# Tuning a minibinder against a chemoreceptor zinc-binding domain

The starting design was a 66-residue minibinder that laid two helices against a helical face of its target, a chemoreceptor zinc-binding domain-containing protein from Rhodobacterales.

Target sequence, possibly one domain of the full protein: MMTVTETGKGNAQIRDAICAHADWKRRLSECIDKGALEKTADEISRNDQCAFGQWLASLSTDPDDPSMEKFEMIKGLHARFHREAGKIAVNVEGGDRSAARELYESPGFRRLTNSLILNLNDWREDFRDILNR

Starting design: MKKYSLKEIEDLQELIDDFADFVVDVQAELAKKGLGIKERIFHLASKAALNIMYAFLKEVEEEYNQ

Backbone model:
């Protein structure tokens, strides 16, 4: 298991997560419009069913590592993103596109998704500083 | 007398949330294109701007609710 700071590819992994989650958000909006999901709402709600969640789970933890605080924050935001996305997906499965759209457009969900991306970028700079000094 | 009406505060909330949406969209596009230094300066500048904007919003909301 690799530690948070041991990969020479940490910057690229986080970049890929930024791109993937931005794309995922767009695809969720399309699913609402179509009234159909790509995965079940249960699968969408689980943070261990995407590549980034699996990468996070593969990292070893070291409470003395100064980057651990951002790692824990990202884990929390990512898990919450999946839980809230799952709630939106439940409404799509139930045929209530209007309720799904309302949740998707809500300030709470917008700020959550924006916070995830902004903190991924912030965490990415830590890897950039470590690797590219 | 309150400095701002509830509608003005709601309009401010939407403006800041719209700007945050825009910032995140640009960050994702820059990351997708691999434009390294542009990504870095945009992230640093936009993070500072959003911190200021949300801090102001919080202050205004707290004052309204006193």
């Amino acid at each position: 298991m690799m530690t948070v700071t041991e990969t020479g590819k940490g910057n690229a992994q986080i970049r890929d997560a930024i791109c993937a989650h931005a794309d995922w958000k767009r695809r969720l909006s399309e699913c609402i419009d179509k009234g159909a999901l790509e995965k079940t709402a249960d699968e969408i709600s689980r943070n261990d069913q995407c590549a980034f969640g699996q990468w996070l789970a593969s990292l070893s933890t070291d409470p003395d590592d100064p980057s651990m605080e951002k790692f824990e924050m990202i884990k929390g935001l990512h898990a919450r993103f999946h839980r809230e996305a799952g709630k939106i997906a439940v409404n799509v499965e139930g045929g209530d596109r209007s309720a799904a759209r309302e949740l998707y457009e809500s300030p709470g969900f917008r700020r959550l998704t924006n916070s995830l991306i902004l903190n991924l970028n912030d965490w990415r700079e830590d890897f950039r500083d470590i690797l590219n000094r | 007398m309150k400095k701002y009406s509830l509608k003005e505060i709601e309009d401010l909330q939407e403006l800041i949330d719209d700007f945050a949406d825009f910032v995140v969209d640009v960050q994702a596009e820059l990351a997708k294109k691999g434009l390294g230094i542009k990504e870095r300066i945009f992230h640093l500048a936009s993070k500072a701007a959003l911190n200021i904007m949300y801090a102001f919003l919080k202050e205004v909301e707290e004052e309204y609710n006193q």

Along the binder's first helix, the acidic E14, D17, D18 and D21 paired with target R110 and R111, V24 rested on a largely hydrophobic patch, and Q27 reached target N121. The second helix added salt bridges to target D122, R124 and E125.

All structures and binding effects here were computed, not measured, so they may be mistaken.

## Trial 1: D17Q

Binder D17 lay against target R111 and formed a salt bridge with it. The calculation disfavored glutamine here. Q17 hydrogen-bonded to the backbone of target P107 and touched target R110, but these contacts apparently could not replace a charge pair.

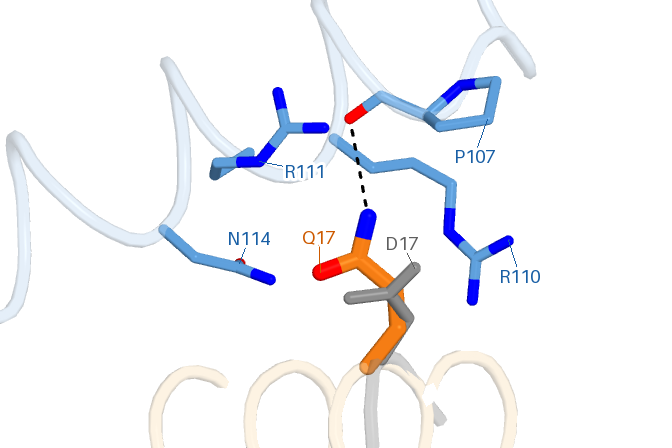
D17Q near target P107, R110, R111 and N114, with the old side chain gray, the new one orange and target residues blue. These views use one predicted model apiece and draw its polar contacts as dashes; the text follows the consensus of the predictions, so the two can differ.

## Trial 2: V24M and R40K

Binder V24 sat on target N114, I117 and L118, while R40, on the second helix, paired with target E125. The calculation was indifferent to the two changes. Methionine covered the same patch and lysine kept the salt bridge, so the chemistry was probably too similar to matter. Neither change was kept.

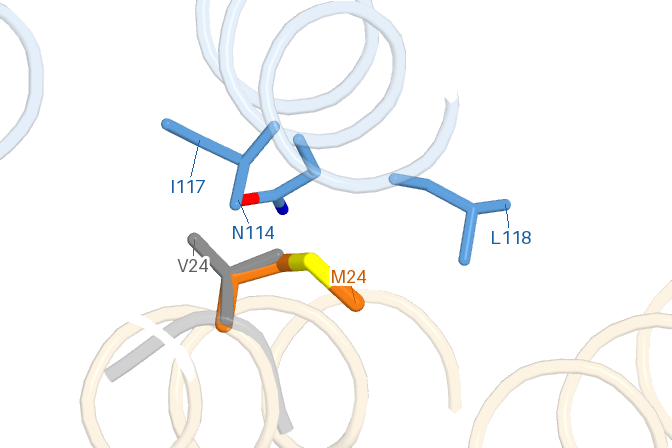
V24M beside target N114, I117 and L118.

## Trial 3: H43Y and Y54Q

Binder H43 nestled against target N121 and D122, hydrogen-bonding to the latter's backbone, while Y54 only grazed target R111. This pair was disfavored.

Y43 still reached both target residues but lost its packing against D122, and Q54 made no lasting contact. Binder E39 and L50 also lost their partners. The larger ring may have unsettled the second helix, though the two changes were not separated.

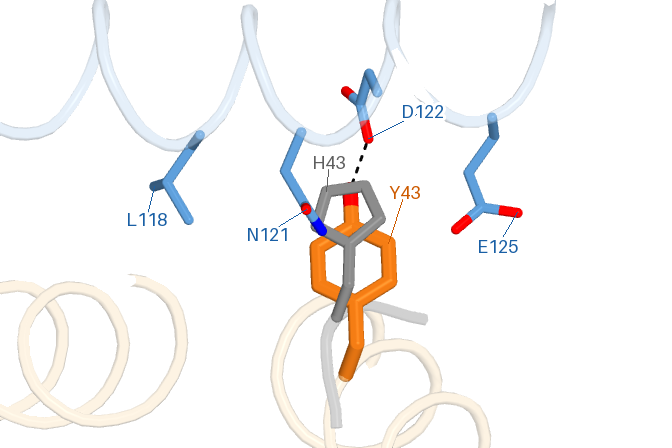
H43Y among target L118, N121, D122 and E125.

## Trial 4: L15E

Binder L15, on the first helix, had no regular contact with the target. Glutamate left the prediction about level and was not adopted. It did not engage the target either, suggesting that an added acid needs a partner within reach to help.

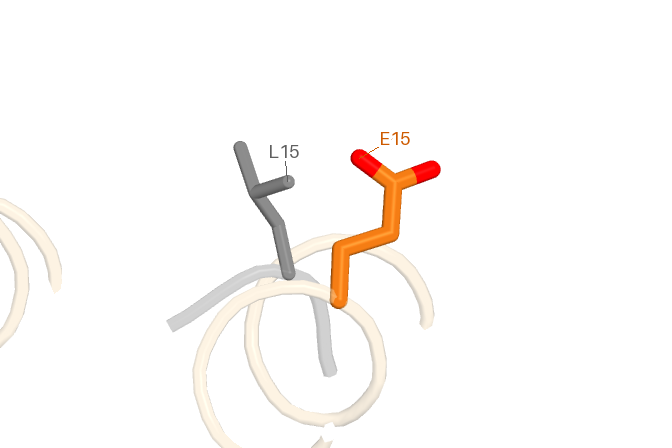
L15E, with no target residue near enough to draw.

## Trial 5: Q27F

Binder Q27 made a hydrogen bond to target N121. Replacing it with phenylalanine was disfavored by the calculation. The ring pressed against target L118 and N121, and other contacts appeared elsewhere. Perhaps a rigid aromatic group fitted too awkwardly to repay the lost hydrogen bond.

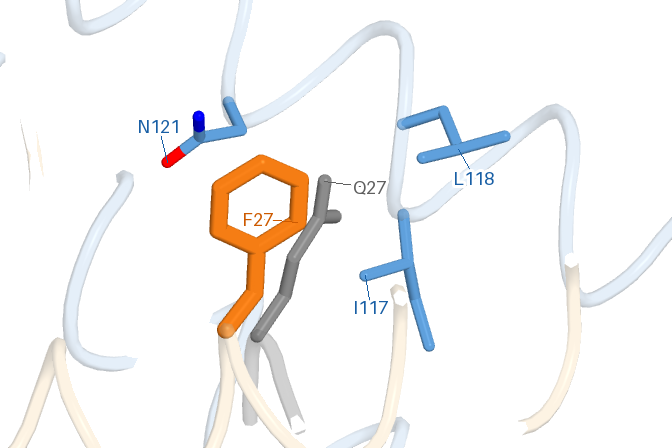
Q27F next to target I117, L118 and N121.

## Trial 6: G34L

G34 lay in the loop between the binder's helices, without a steady target partner. Leucine made no appreciable difference to the calculation, presumably because it found nothing to hold either. Glycine stayed.

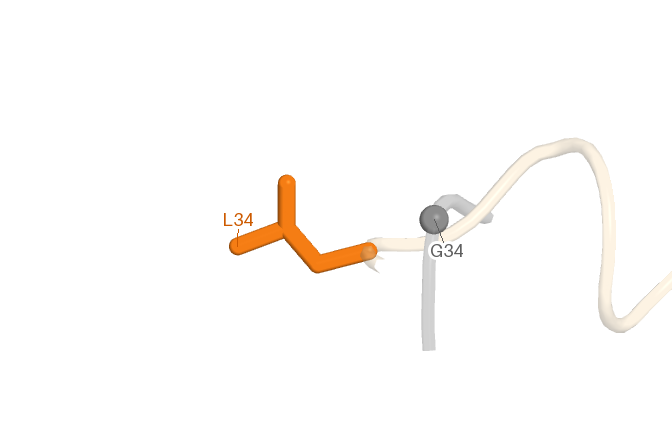
G34L, with no target residue close enough to show.

## Trial 7: E39Y and L50I

On the binder's second helix, E39 formed a salt bridge with target R124 and L50 touched target L118. The calculation strongly disfavored this combination.

Y39 exchanged the salt bridge for a hydrogen bond to target N121, while I50 stayed on target L118. Tyrosine's bulk or isoleucine's branching near the helix backbone could have been responsible, but the contacts do not settle it.

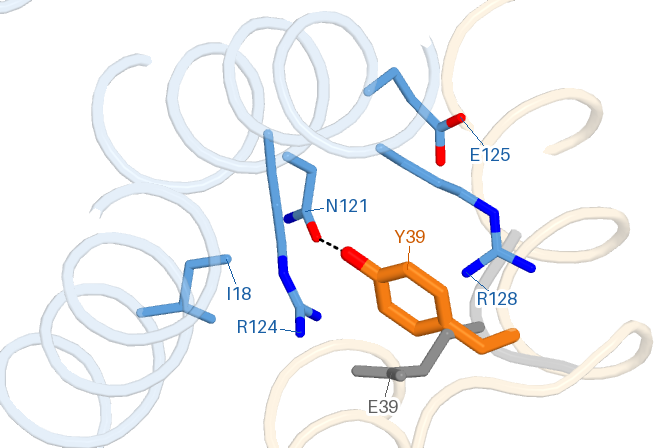
E39Y with target I18, N121, R124, E125 and R128.

## Trial 8: Y54K

Binder Y54 just brushed target R111. Lysine was neither favored nor disfavored, and was set aside. It had no persistent target contact, so this position seemed peripheral. That made H43Y the likelier cause of the setback in trial 3.

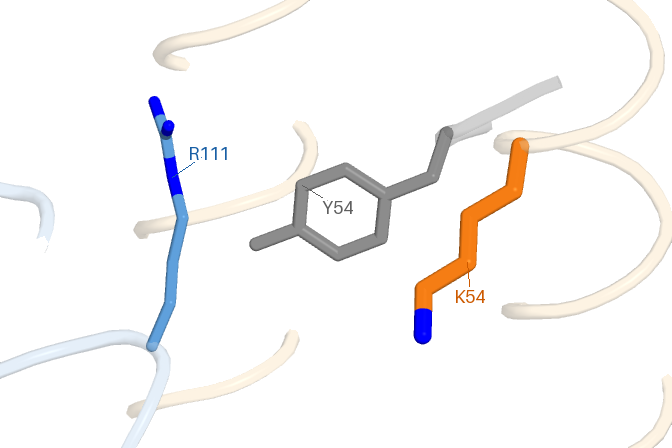
Y54K near target R111.

## Trial 9: D21Y

Binder D21 did two jobs, forming a salt bridge to target R110 and a hydrogen bond to target N114. Tyrosine was heavily disfavored. It gave up both and leaned on target K25, while binder E14 also lost its bridge to R110. The small carboxylate probably anchored a polar network that a neutral ring could not sustain.

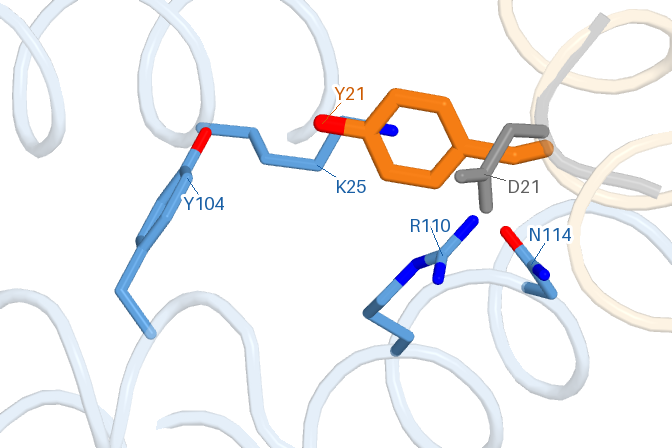
D21Y amid target K25, Y104, R110 and N114.

## Trial 10: A28V

A28, on the binder's first helix, scarcely reached target I18, C19 and A22. The calculation favored valine. Its two extra methyl groups brought it against target A22, likely filling a small hydrophobic gap. This became the best design so far, and A28V was carried forward.

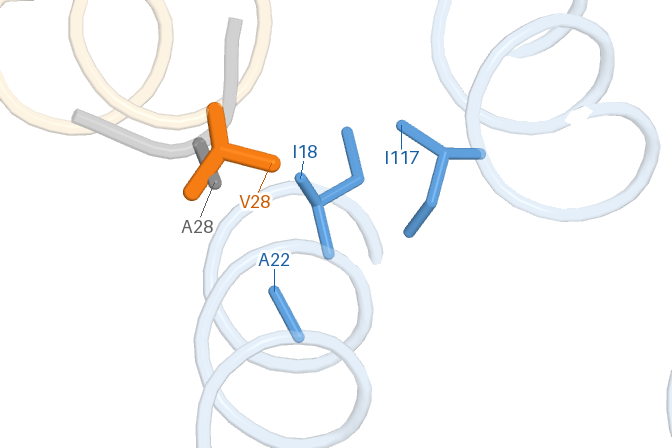
A28V facing target I18, A22 and I117.

## Trial 11: D18E and D21K

Binder D18 and D21 both paired with target R110, and D21 also bonded to target N114. Against the best design so far, the double change was disfavored.

E18 found no stable partner, K21 only skimmed target N114, and binder E14 lost its salt bridge too. Putting a positive charge beside an arginine was the likely problem, although lengthening the acid at position 18 may have contributed.

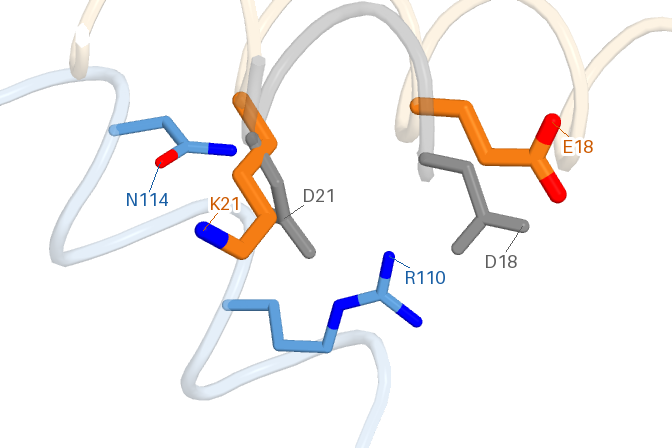
D18E and D21K near target R110 and N114.

## Trial 12: G34M and R40I

Binder G34 now grazed target R124, and R40 bridged to target E125 while sitting near the like charge of target R128. The calculation returned a near tie, and neither change was retained.

M34 reached target R15, and I40 lay against R128. New packing and less repulsion may have offset the missing salt bridge.

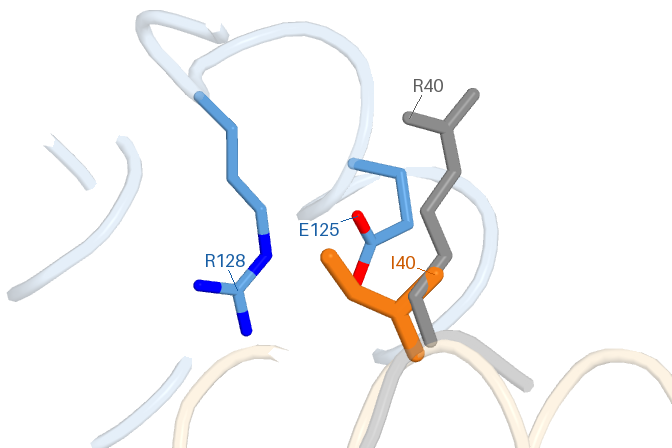
R40I beside target E125 and R128.

## Trial 13: Q27E and L35I

Binder Q27 hydrogen-bonded to target N121, and loop residue L35 rested on target R124. The calculation showed no clear preference, so the best design so far stood. E27 preserved the hydrogen bond, while I35 merely brushed target R128, suggesting that the loop's original contact counted for little.

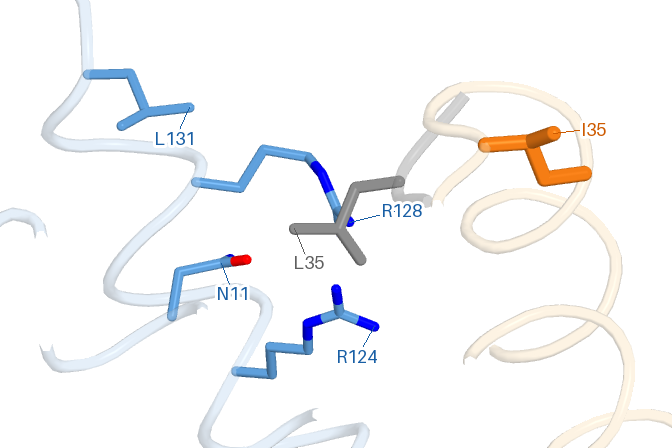
L35I with target N11, R124, R128 and L131.

## Trial 14: D17E and R40N

Binder D17 and R40 held salt bridges to target R111 and E125, respectively. Changing them together was disfavored by the calculation. Both bridges gave way to glancing contacts.

Since trial 12 had tolerated losing the R40 bridge, suspicion fell more on D17E. Glutamate carries the same charge, but its extra carbon may have misplaced it.

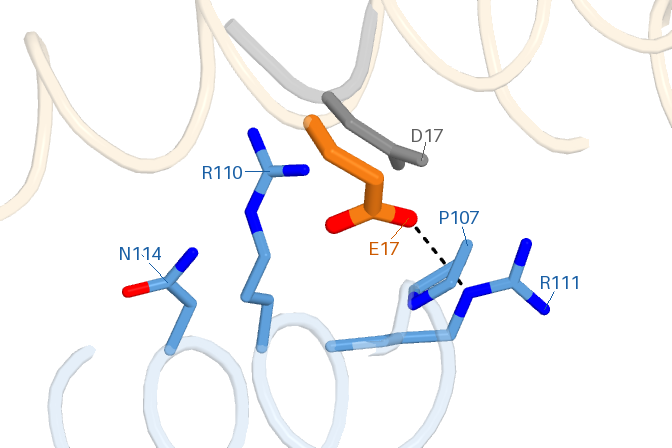
D17E near target P107, R110, R111 and N114.

## Trial 15: Q27L and E39M

In the best design so far, Q27 still bonded to target N121, but E39 no longer held any steady target contact. This pair was favored by the calculation, and both changes were carried forward.

L27 settled against target N121 and M39 against target R124. Binder D17 gained contacts with target R110, while H43 lost some of its own. Polar side chains also offer surfaces to pack against, and leucine and methionine may have fitted these better than the earlier aromatic rings. Neither change can be credited alone.

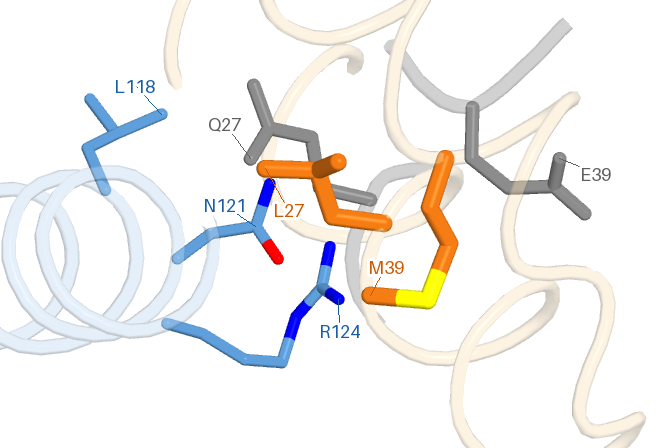
Q27L and E39M alongside target L118, N121 and R124.

## Trial 16: D17S

Binder D17 now touched target R110 and R111, with a backbone hydrogen bond to the first and a salt bridge to the second. The calculation disfavored serine. Only faint contacts with target P107, R110 and N114 remained, probably because serine lacked both the charge and the reach.

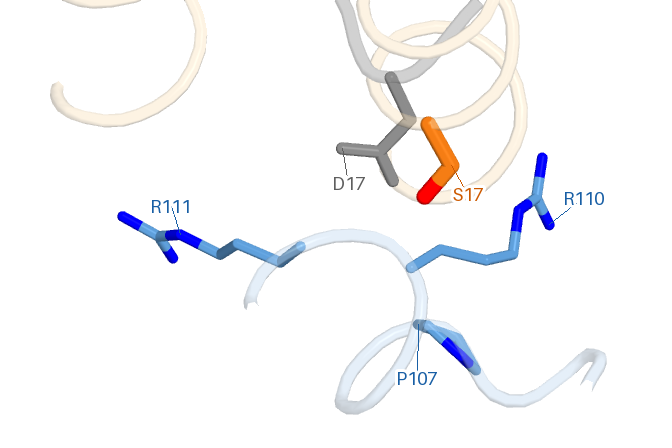
D17S near target P107, R110 and R111.

## What this target wants from a binder

The best design overall came from trial 15 and carried Q27L, A28V and E39M. The calculation strongly favored it over the start, and its interface was predicted with confidence.

Final design: MKKYSLKEIEDLQELIDDFADFVVDVLVELAKKGLGIKMRIFHLASKAALNIMYAFLKEVEEEYNQ

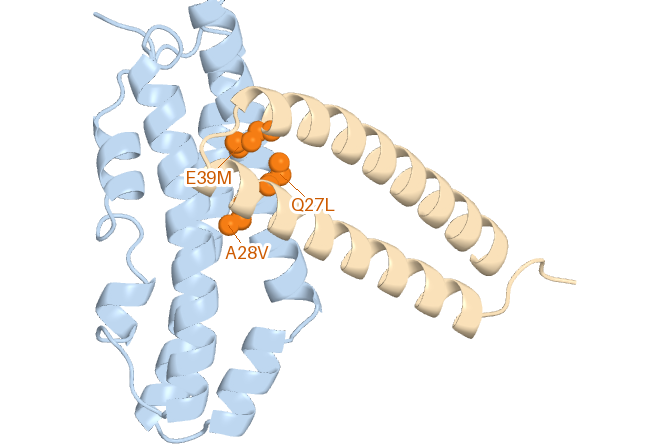
The final complex, with the target pale blue, the binder pale orange and the Q27L, A28V and E39M side chains as orange spheres.

The predictions favored short acidic side chains facing target R110 and R111, especially aspartates at binder positions 17 and 21, supported by D18. Every trial that replaced D17 or D21 was disfavored, even one that conserved the charge.

Further along, they favored moderately sized nonpolar groups: valine at binder position 28 against target A22, and leucine at 27 together with methionine at 39. Binder V24 and L50 covered target L118, while binder H43 and K47 supplied polar partners for target D122.

The predictions argued against aromatic rings at binder positions 21 and 27 and, less certainly, against tyrosine at 39 or 43. Binder positions 15, 34, 40 and 54 each tolerated some substitution, but none offered a predicted gain.